# Substitutions in a nanobody against a RidA family protein

The surface this nanobody covers combines the exposed face of a helix, the strands near the target's N terminus and several adjoining loops. It belongs to a RidA family protein from Aromatoleum and mixes small hydrophobic side chains with asparagines and charged residues.

Target sequence: MSEITRIGGNHRMSNVVRFQNVLYLAGQVPDKADAPFADQTREVLGKVENVLNANGSRKENILSAQIFITDMRHFQTMNEVWDQWVPDGHAPARATVEARLASPGKLIEVCVIAAVAD

Starting nanobody: QVQLVESGGGLVQAGGSLRLSCTASGRTDNLYTMAWFRQAPGKERDRVSAINVDDGRTWYHDSVKGRFTISRDNAKNTVYLQMNSLKPEDTAVYYCAALVFDEDYDYSVKVYWGQGTQVTVSS

Modelled complex:
Amino acid sequence: MSEITRIGGNHRMSNVVRFQNVLYLAGQVPDKADAPFADQTREVLGKVENVLNANGSRKENILSAQIFITDMRHFQTMNEVWDQWVPDGHAPARATVEARLASPGKLIEVCVIAAVAD
Amino acid sequence: QVQLVESGGGLVQAGGSLRLSCTASGRTDNLYTMAWFRQAPGKERDRVSAINVDDGRTWYHDSVKGRFTISRDNAKNTVYLQMNSLKPEDTAVYYCAALVFDEDYDYSVKVYWGQGTQVTVSS
């Protein structure tokens, strides 16, 4: 029977949950709430990549990405940043929806499921 | 903020061993993962090994599995990387990283990096 491992967090949530060879990441948001949307997107994608790399994975192993943005008028800008970041031939299953986020000024949140690379 | 100090790098012959250490200081109460990365000349920083602070569970890149061992001393907020059977391809700057869980409204992660320590393996 495969073990569920919960990494980082508190009584309410885990930052990473591992089951078998799959990593479930908590939603990542930018720290710099006053930054322009593109910069917030780059920051969030960087956070995702750092968490994956520290957990035996990498951005090429992303299976699913759920993206929340506060305003769909940002959608084209999000895709411009995303297209520069996503590795050729490794686009994940992706969905993007408009949502109000928990903190004012934070314009994007990304929830990732990824395979462990090794 | 978290500060990371690495030590233990150096020059070693192929087949030799080195032990790296990394000590975390500052606001470490929500530090949950410590990891080693390496960056060879002209290459991107790549993952090596990680250890979960709470339960001691470890992970290793396939290229180092069986040769490298990560461990920690909870009392000192220190992690170690024991590197055995070293090869010239292990030559890189080795960086320590700490993942810190932010319990504020967003529960975002913060990643802190050390300055790096050079490991050189001669043939």

Every structure and outcome here is computed, and none has been confirmed by experiment.

At the start, the binder's Tyr32 and Phe101 rest on the target's N-terminal strands and loops, while its Phe37, Arg47, Leu99 and Val109 cover the helix. Each mutant is built from and compared with the working design, the best one so far. All substitutions are in the binder.

## Arg57Ser + Trp59Gln + Asp106Val + Lys110Val

This mutant is predicted to impair binding. It removes the salt bridges from CDR2 Arg57 to target Glu3 and from CDR3 Asp106 to target Lys106, along with Trp59's ring against target Gly56. Those losses may explain the result, but no reliable pose shows what replaces them.

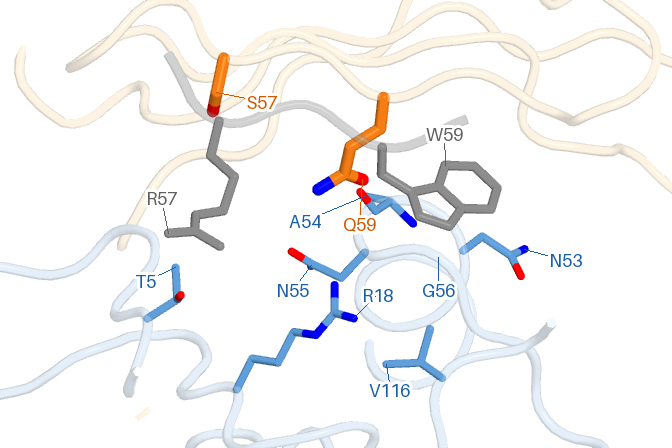
Trp59Gln and Arg57Ser near target Thr5, Arg18 and Gly56, with old side chains gray, new ones orange and target residues blue. Only one of the repeated predictions is pictured each time, with dashes for its possible hydrogen bonds; only those that persist from model to model count as bonds in the text.

## Leu99Tyr + Phe101Leu + Asp106Thr + Val109Asp

The calculation disfavors this CDR3 set and cannot place it with confidence. Leu99 and Val109 normally lie against target Val51, and Phe101 against target Met13. A carboxylate beside hydrophobic Val51 could be costly, though its effect is not isolated.

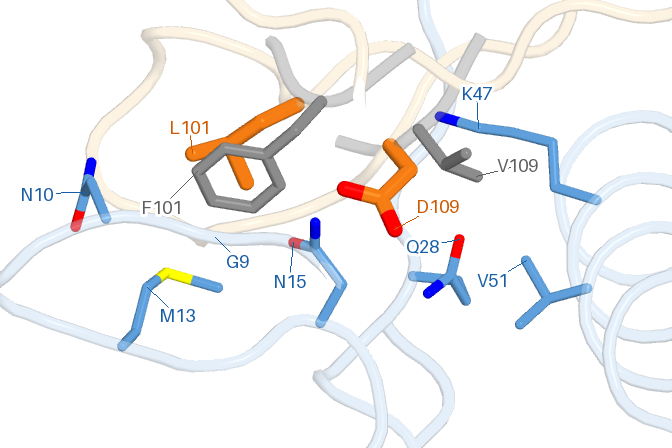
Phe101Leu and Val109Asp near target Met13, Lys47 and Val51.

## Tyr32Val + Asp55Gly + Leu99Tyr + Phe101Tyr

Predicted binding is about unchanged, so the starting design stays. The pose shifts: Val32 lacks tyrosine's hydrogen bond to target Asn15, and Tyr101 only grazes the surface. Meanwhile, Tyr99 meets target Asn53 and Thr33 bonds to the backbone of target Ala54, perhaps compensating.

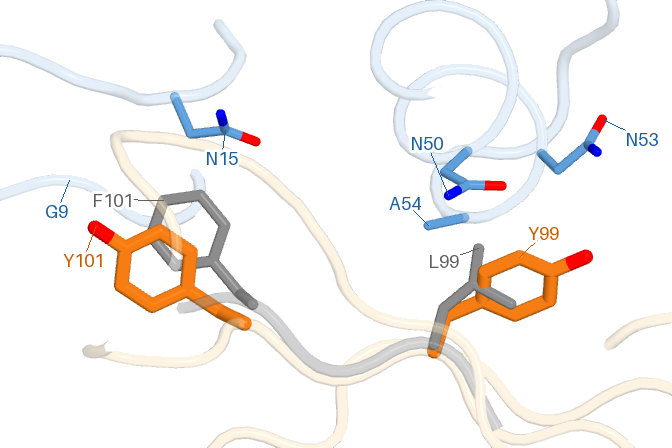
Phe101Tyr and Leu99Tyr near target Gly9, Asn15 and Asn53, with the old binder laid onto the new pose.

## Tyr32Phe + Thr33Ala + Asp54Glu + Leu99Phe

This combination is roughly neutral in the calculation and is not kept. In a shifted pose, Phe32 gives up tyrosine's hold on target Ile7, Gly8 and Asn15. That loss may be offset by Glu54 hydrogen bonding to the backbone of target Gly8 and Phe99 resting on target Asn50 and Ala54.

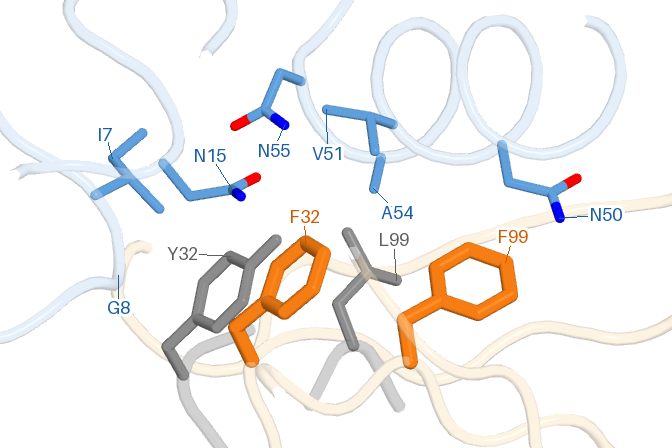
Tyr32Phe and Leu99Phe near target Asn15, Asn50 and Ala54.

## Phe101Val + Tyr107Val + Ser108Asn + Val109Leu

These substitutions are predicted to diminish binding. Phe101 and Tyr107 both press against target Met13, and two short valines probably cover its flexible, hydrophobic side chain less well. The new contacts are uncertain.

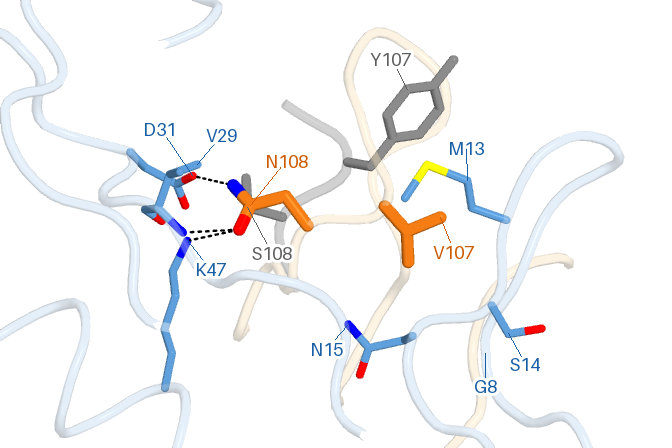
Tyr107Val and Ser108Asn near target Met13, Val29 and Asp31.

## Tyr105Trp + Ser108Thr

The calculation is about indifferent to this pair, which is left behind. Both CDR3 positions start with little contact. Trp105 now lies along target Ala102, Ser103 and Pro104, and Thr108 bonds to target Gln28 and touches target Val29. Why this brings no gain is unclear.

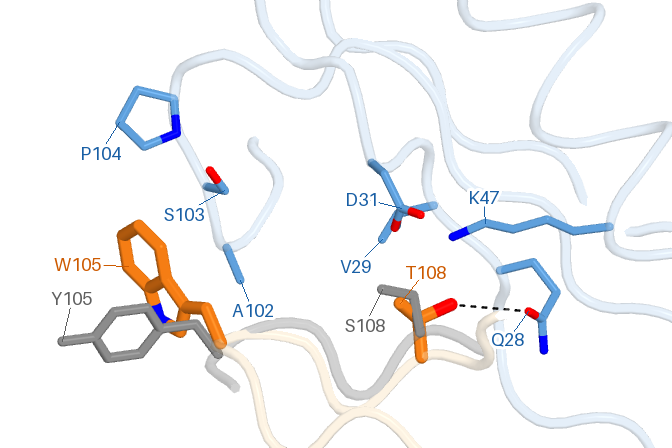
Ser108Thr and Tyr105Trp near target Gln28, Val29 and Pro104.

## Phe101Leu + Asp106Glu + Ser108Lys

This mutant is disfavored by the calculation and has no dependable pose. It removes the aromatic ring from target Gly9, Asn10 and Met13 and lengthens the acid paired with target Lys106. The new lysine might also be repelled by target Lys47.

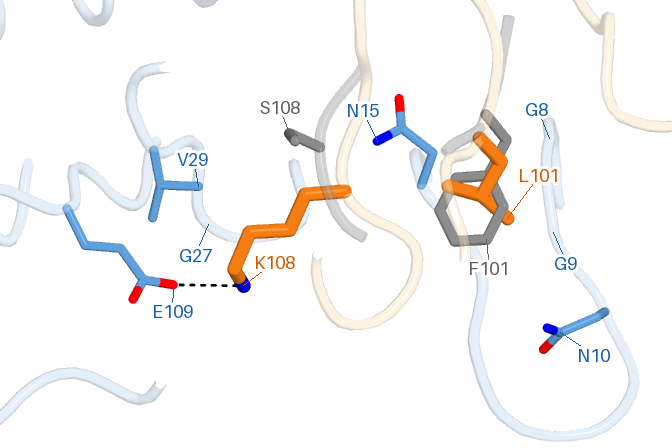
Ser108Lys and Phe101Leu near target Gly9, Asn10 and Val29.

## Asp55Glu + Trp59Tyr

This CDR2 pair is predicted to improve binding and enters the working design. Where Asp55 only brushes target Thr5, the longer Glu55 rests against it and forms a hydrogen bond. Tyr59 keeps tryptophan's contact with target Gly56, adds target Asn55 and hydrogen bonds to target Arg18. Together these gains apparently outweigh the loss of Arg57's salt bridge to target Glu3.

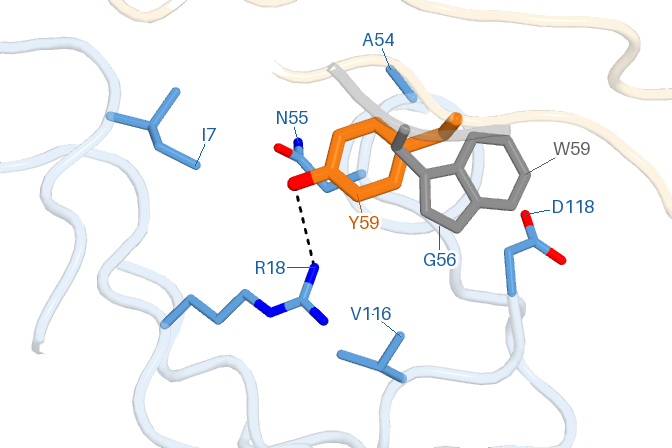
Trp59Tyr near target Arg18, Asn55 and Gly56.

## Tyr59Trp + Phe101Tyr

These aromatic swaps are predicted to impair binding. Restoring tryptophan removes the tyrosine that bonds to target Arg18, while Tyr101 adds a hydroxyl to the ring beside target Met13. Either could matter, and the pose is unresolved.

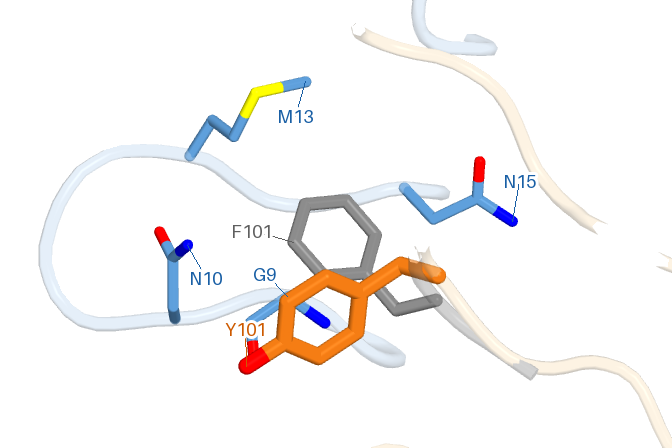
Phe101Tyr near target Gly9, Asn10 and Met13.

## Arg57Gln + Asp106Gln + Val109Gln

The calculation strongly disfavors these glutamines and finds no convincing placement. In the working design, Arg57 sits near like-charged target Arg18 and Asp106 has no stable partner, whereas Val109 nestles against target Lys47 and Val51. A polar side chain at 109 is therefore a plausible, unproven cause.

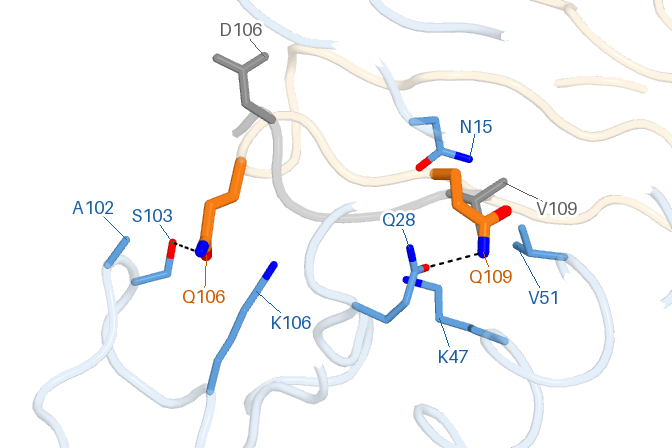
Val109Gln and Asp106Gln near target Lys47, Val51 and Lys106.

## Tyr59Leu + Ser108Gly

This pair is predicted to diminish binding. Leucine cannot reproduce Tyr59's hydrogen bond to target Arg18, and glycine removes the side chain of Ser108, which now bonds to target Lys47 and the backbone of target Val29. Lost polar contacts are a likely reason, though the new geometry is uncertain.

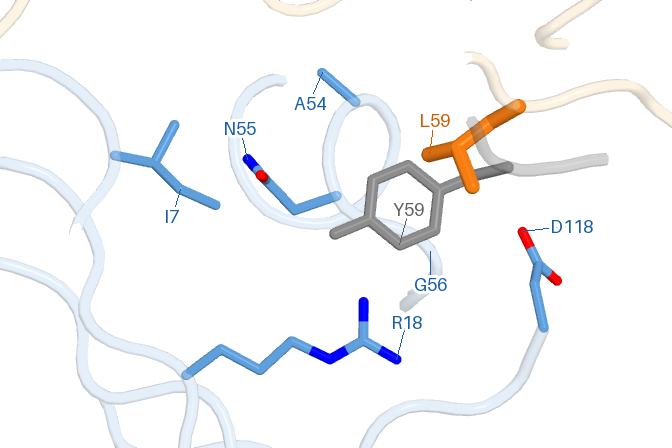
Tyr59Leu near target Arg18, Asn55 and Gly56.

## Tyr59Phe + Phe101Leu

The calculation disfavors these conservative substitutions, leaving their contacts undefined. Phe59 keeps a ring but has no hydroxyl to offer target Arg18, and Leu101 has no flat face for the target's Gly9 loop. Hydrophobicity alone seems insufficient for at least one of these sites.

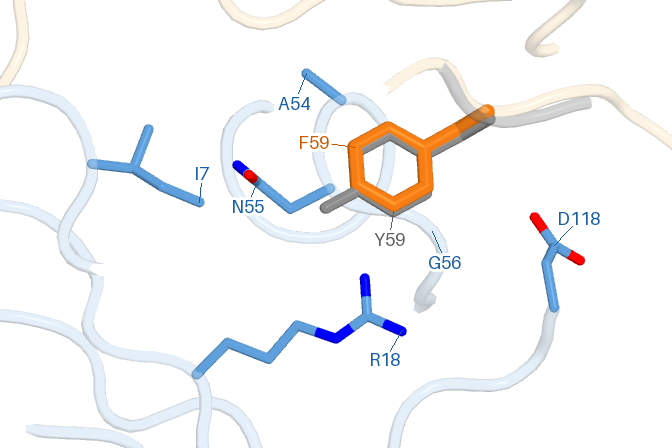
Tyr59Phe near target Arg18, Asn55 and Gly56.

## Tyr59Leu + Asp106Val + Tyr107Gln

This mutant is predicted to impair binding and yields no trustworthy pose. Asp106 and Tyr107 make little contact in the working design, so suspicion falls on losing Tyr59's interactions with target Arg18, Asn55 and Gly56.

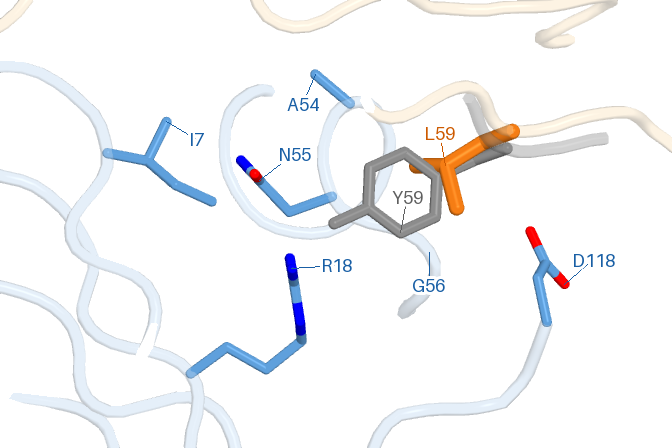
Tyr59Leu beside target Arg18, Ala54 and Gly56.

## Tyr32Val + Thr33Tyr + Val109Leu

This set is predicted to boost binding greatly and is carried forward. In effect, the CDR1 tyrosine moves along by one position. Thr33 scarcely reaches the target, but Tyr33 fits against target Ile7, Val51, Ala54 and Asn55 and hydrogen bonds to target Asn15 and Asn55. A ring tipped with a hydroxyl seems well suited to this hydrophobic patch edged by amides.

Val32 retains contact with target Gly8, while Leu109 meets target Asn15 and keeps the backbone bond to target Lys47. Framework Arg47 leaves like-charged target Arg58 and forms a salt bridge with target Glu49. Both Val32 and Leu109 appear in earlier mutants that bring no gain, which suggests that Tyr33, or the combination, is responsible.

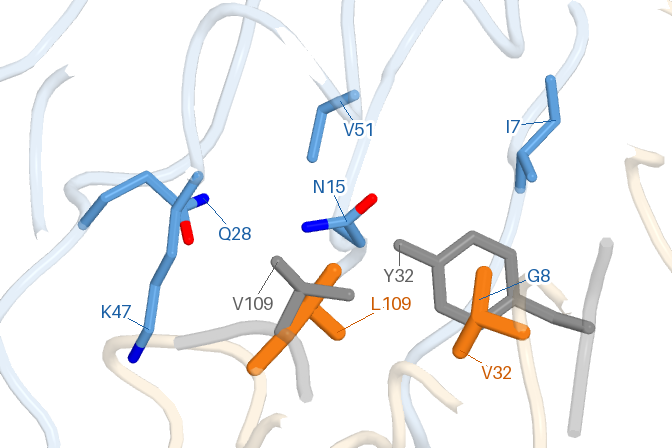
Val109Leu and Tyr32Val near target Gly8, Asn15 and Lys47.

## Thr33 position and CDR3: Tyr33Gln + Leu99Gln

This pair is strongly disfavored by the calculation, with no settled pose. Leu99 only skims target Asn50, so the likelier cause is losing Tyr33. Glutamine can hydrogen bond but lacks a ring to span target Ile7, Val51 and Ala54.

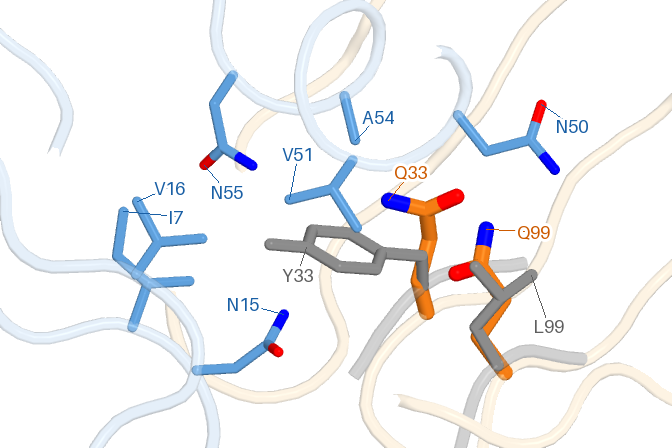
Tyr33Gln and Leu99Gln near target Ile7, Asn50 and Val51.

## Tyr105Phe + Tyr107Arg + Leu109Trp + Lys110Gln

These CDR3 substitutions are predicted to diminish binding sharply. Tryptophan may be too bulky where Leu109 meets target Asn15, and arginine brings a charge to Tyr107's contact with target Ala102. The modelled complex is too uncertain to confirm either idea.

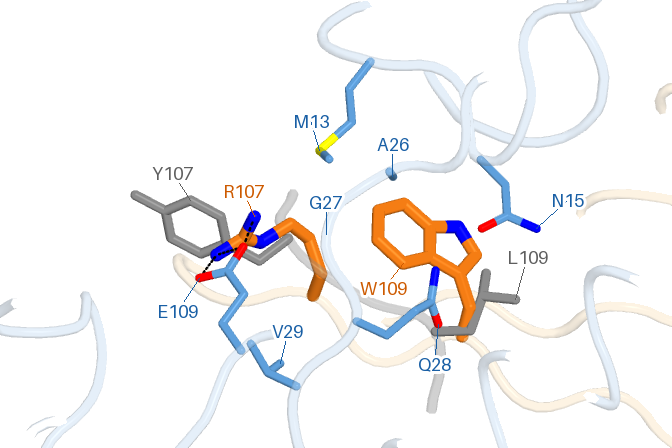
Leu109Trp and Tyr107Arg near target Met13, Asn15 and Gln28.

## Arg57Ala + Asp106Glu

This mutant is predicted to impair binding severely, even though Glu106 gains a hydrogen bond to target Ser103. Arg57, despite its proximity to target Arg18, now lies across target Asn55 and Gly56, while alanine merely grazes target Ala54. The long side chain's packing may be worth more than relief from charge repulsion.

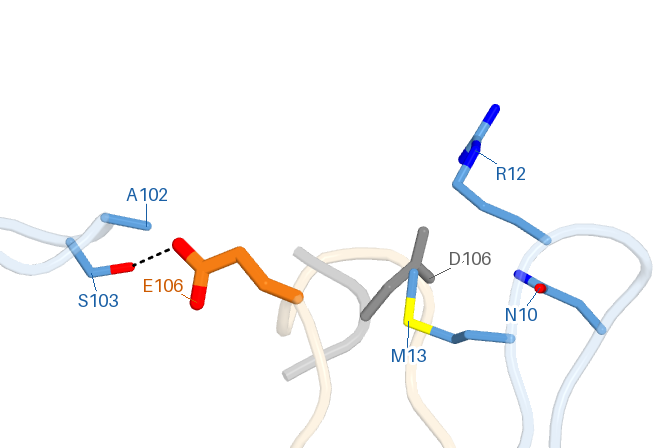
Asp106Glu near target Ala102 and Ser103.

## Asp29Phe + Asp54Glu + Leu99Phe + Asp102Gly

The calculation favors this mutant, which becomes the working design. Two marginal contacts firm up: Glu54 reaches target Ile7 and bonds to the backbone of target Gly8, and Phe99 covers target Asn50. Gly102 lightly touches target Asn10, and neighboring Phe101 gains contact with target Ser14 and Asn15. Phe29, like the aspartate before it, has no steady partner. Glu54 and Phe99 also occur in an earlier neutral mutant, so any benefit from them probably depends on context.

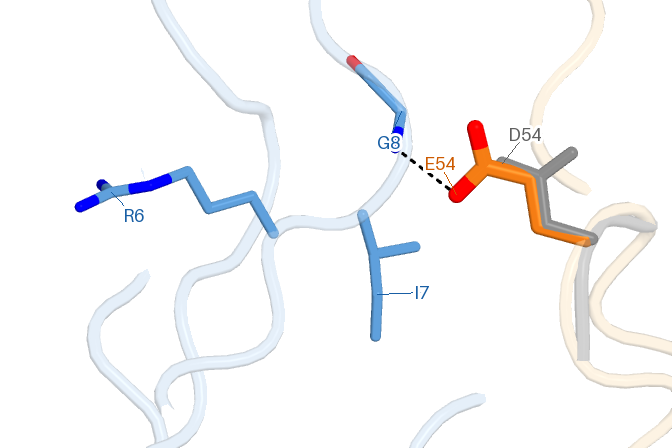
Asp54Glu near target Arg6, Ile7 and Gly8.

## The resulting design

The best design overall carries Asp29Phe + Tyr32Val + Thr33Tyr + Asp54Glu + Asp55Glu + Trp59Tyr + Leu99Phe + Asp102Gly + Val109Leu. It is predicted to bind far better than the start, with a confidently modelled interface.

Final sequence: QVQLVESGGGLVQAGGSLRLSCTASGRTFNLVYMAWFRQAPGKERDRVSAINVEEGRTYYHDSVKGRFTISRDNAKNTVYLQMNSLKPEDTAVYYCAAFVFGEDYDYSLKVYWGQGTQVTVSS

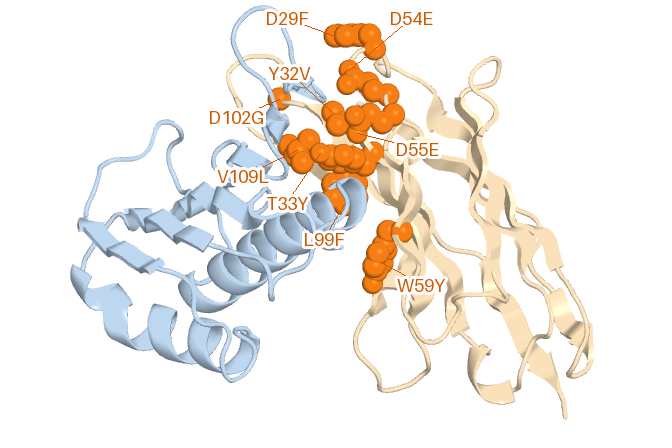
The final complex, with the target pale blue, the binder pale orange and side chains that differ from the start as orange spheres.

## What this target wants from a binder

The predictions favor a tyrosine at binder position 33, with its ring on target Val51 and Ala54 and hydrogen bonds to target Asn15 and Asn55. Other binder aromatics surround it: Tyr59, finally against target Asn53, Phe99 on target Asn50, and Phe101 and Tyr107 on target Met13.

They also favor long charged side chains. Binder Glu54 reaches the backbone of target Gly8, Glu55 pairs with target Arg18, Arg47 pairs with target Glu49, and Arg57 covers target Asn55 and Gly56. Binder position 109 appears to suit a medium aliphatic residue, valine or leucine.

Because the substitutions come in groups, these individual preferences are inferences. On that basis, the predictions argue against replacing the binder's Tyr33, Tyr59 or Phe101, shortening its Arg57, or putting a charged, polar or very bulky side chain at position 109.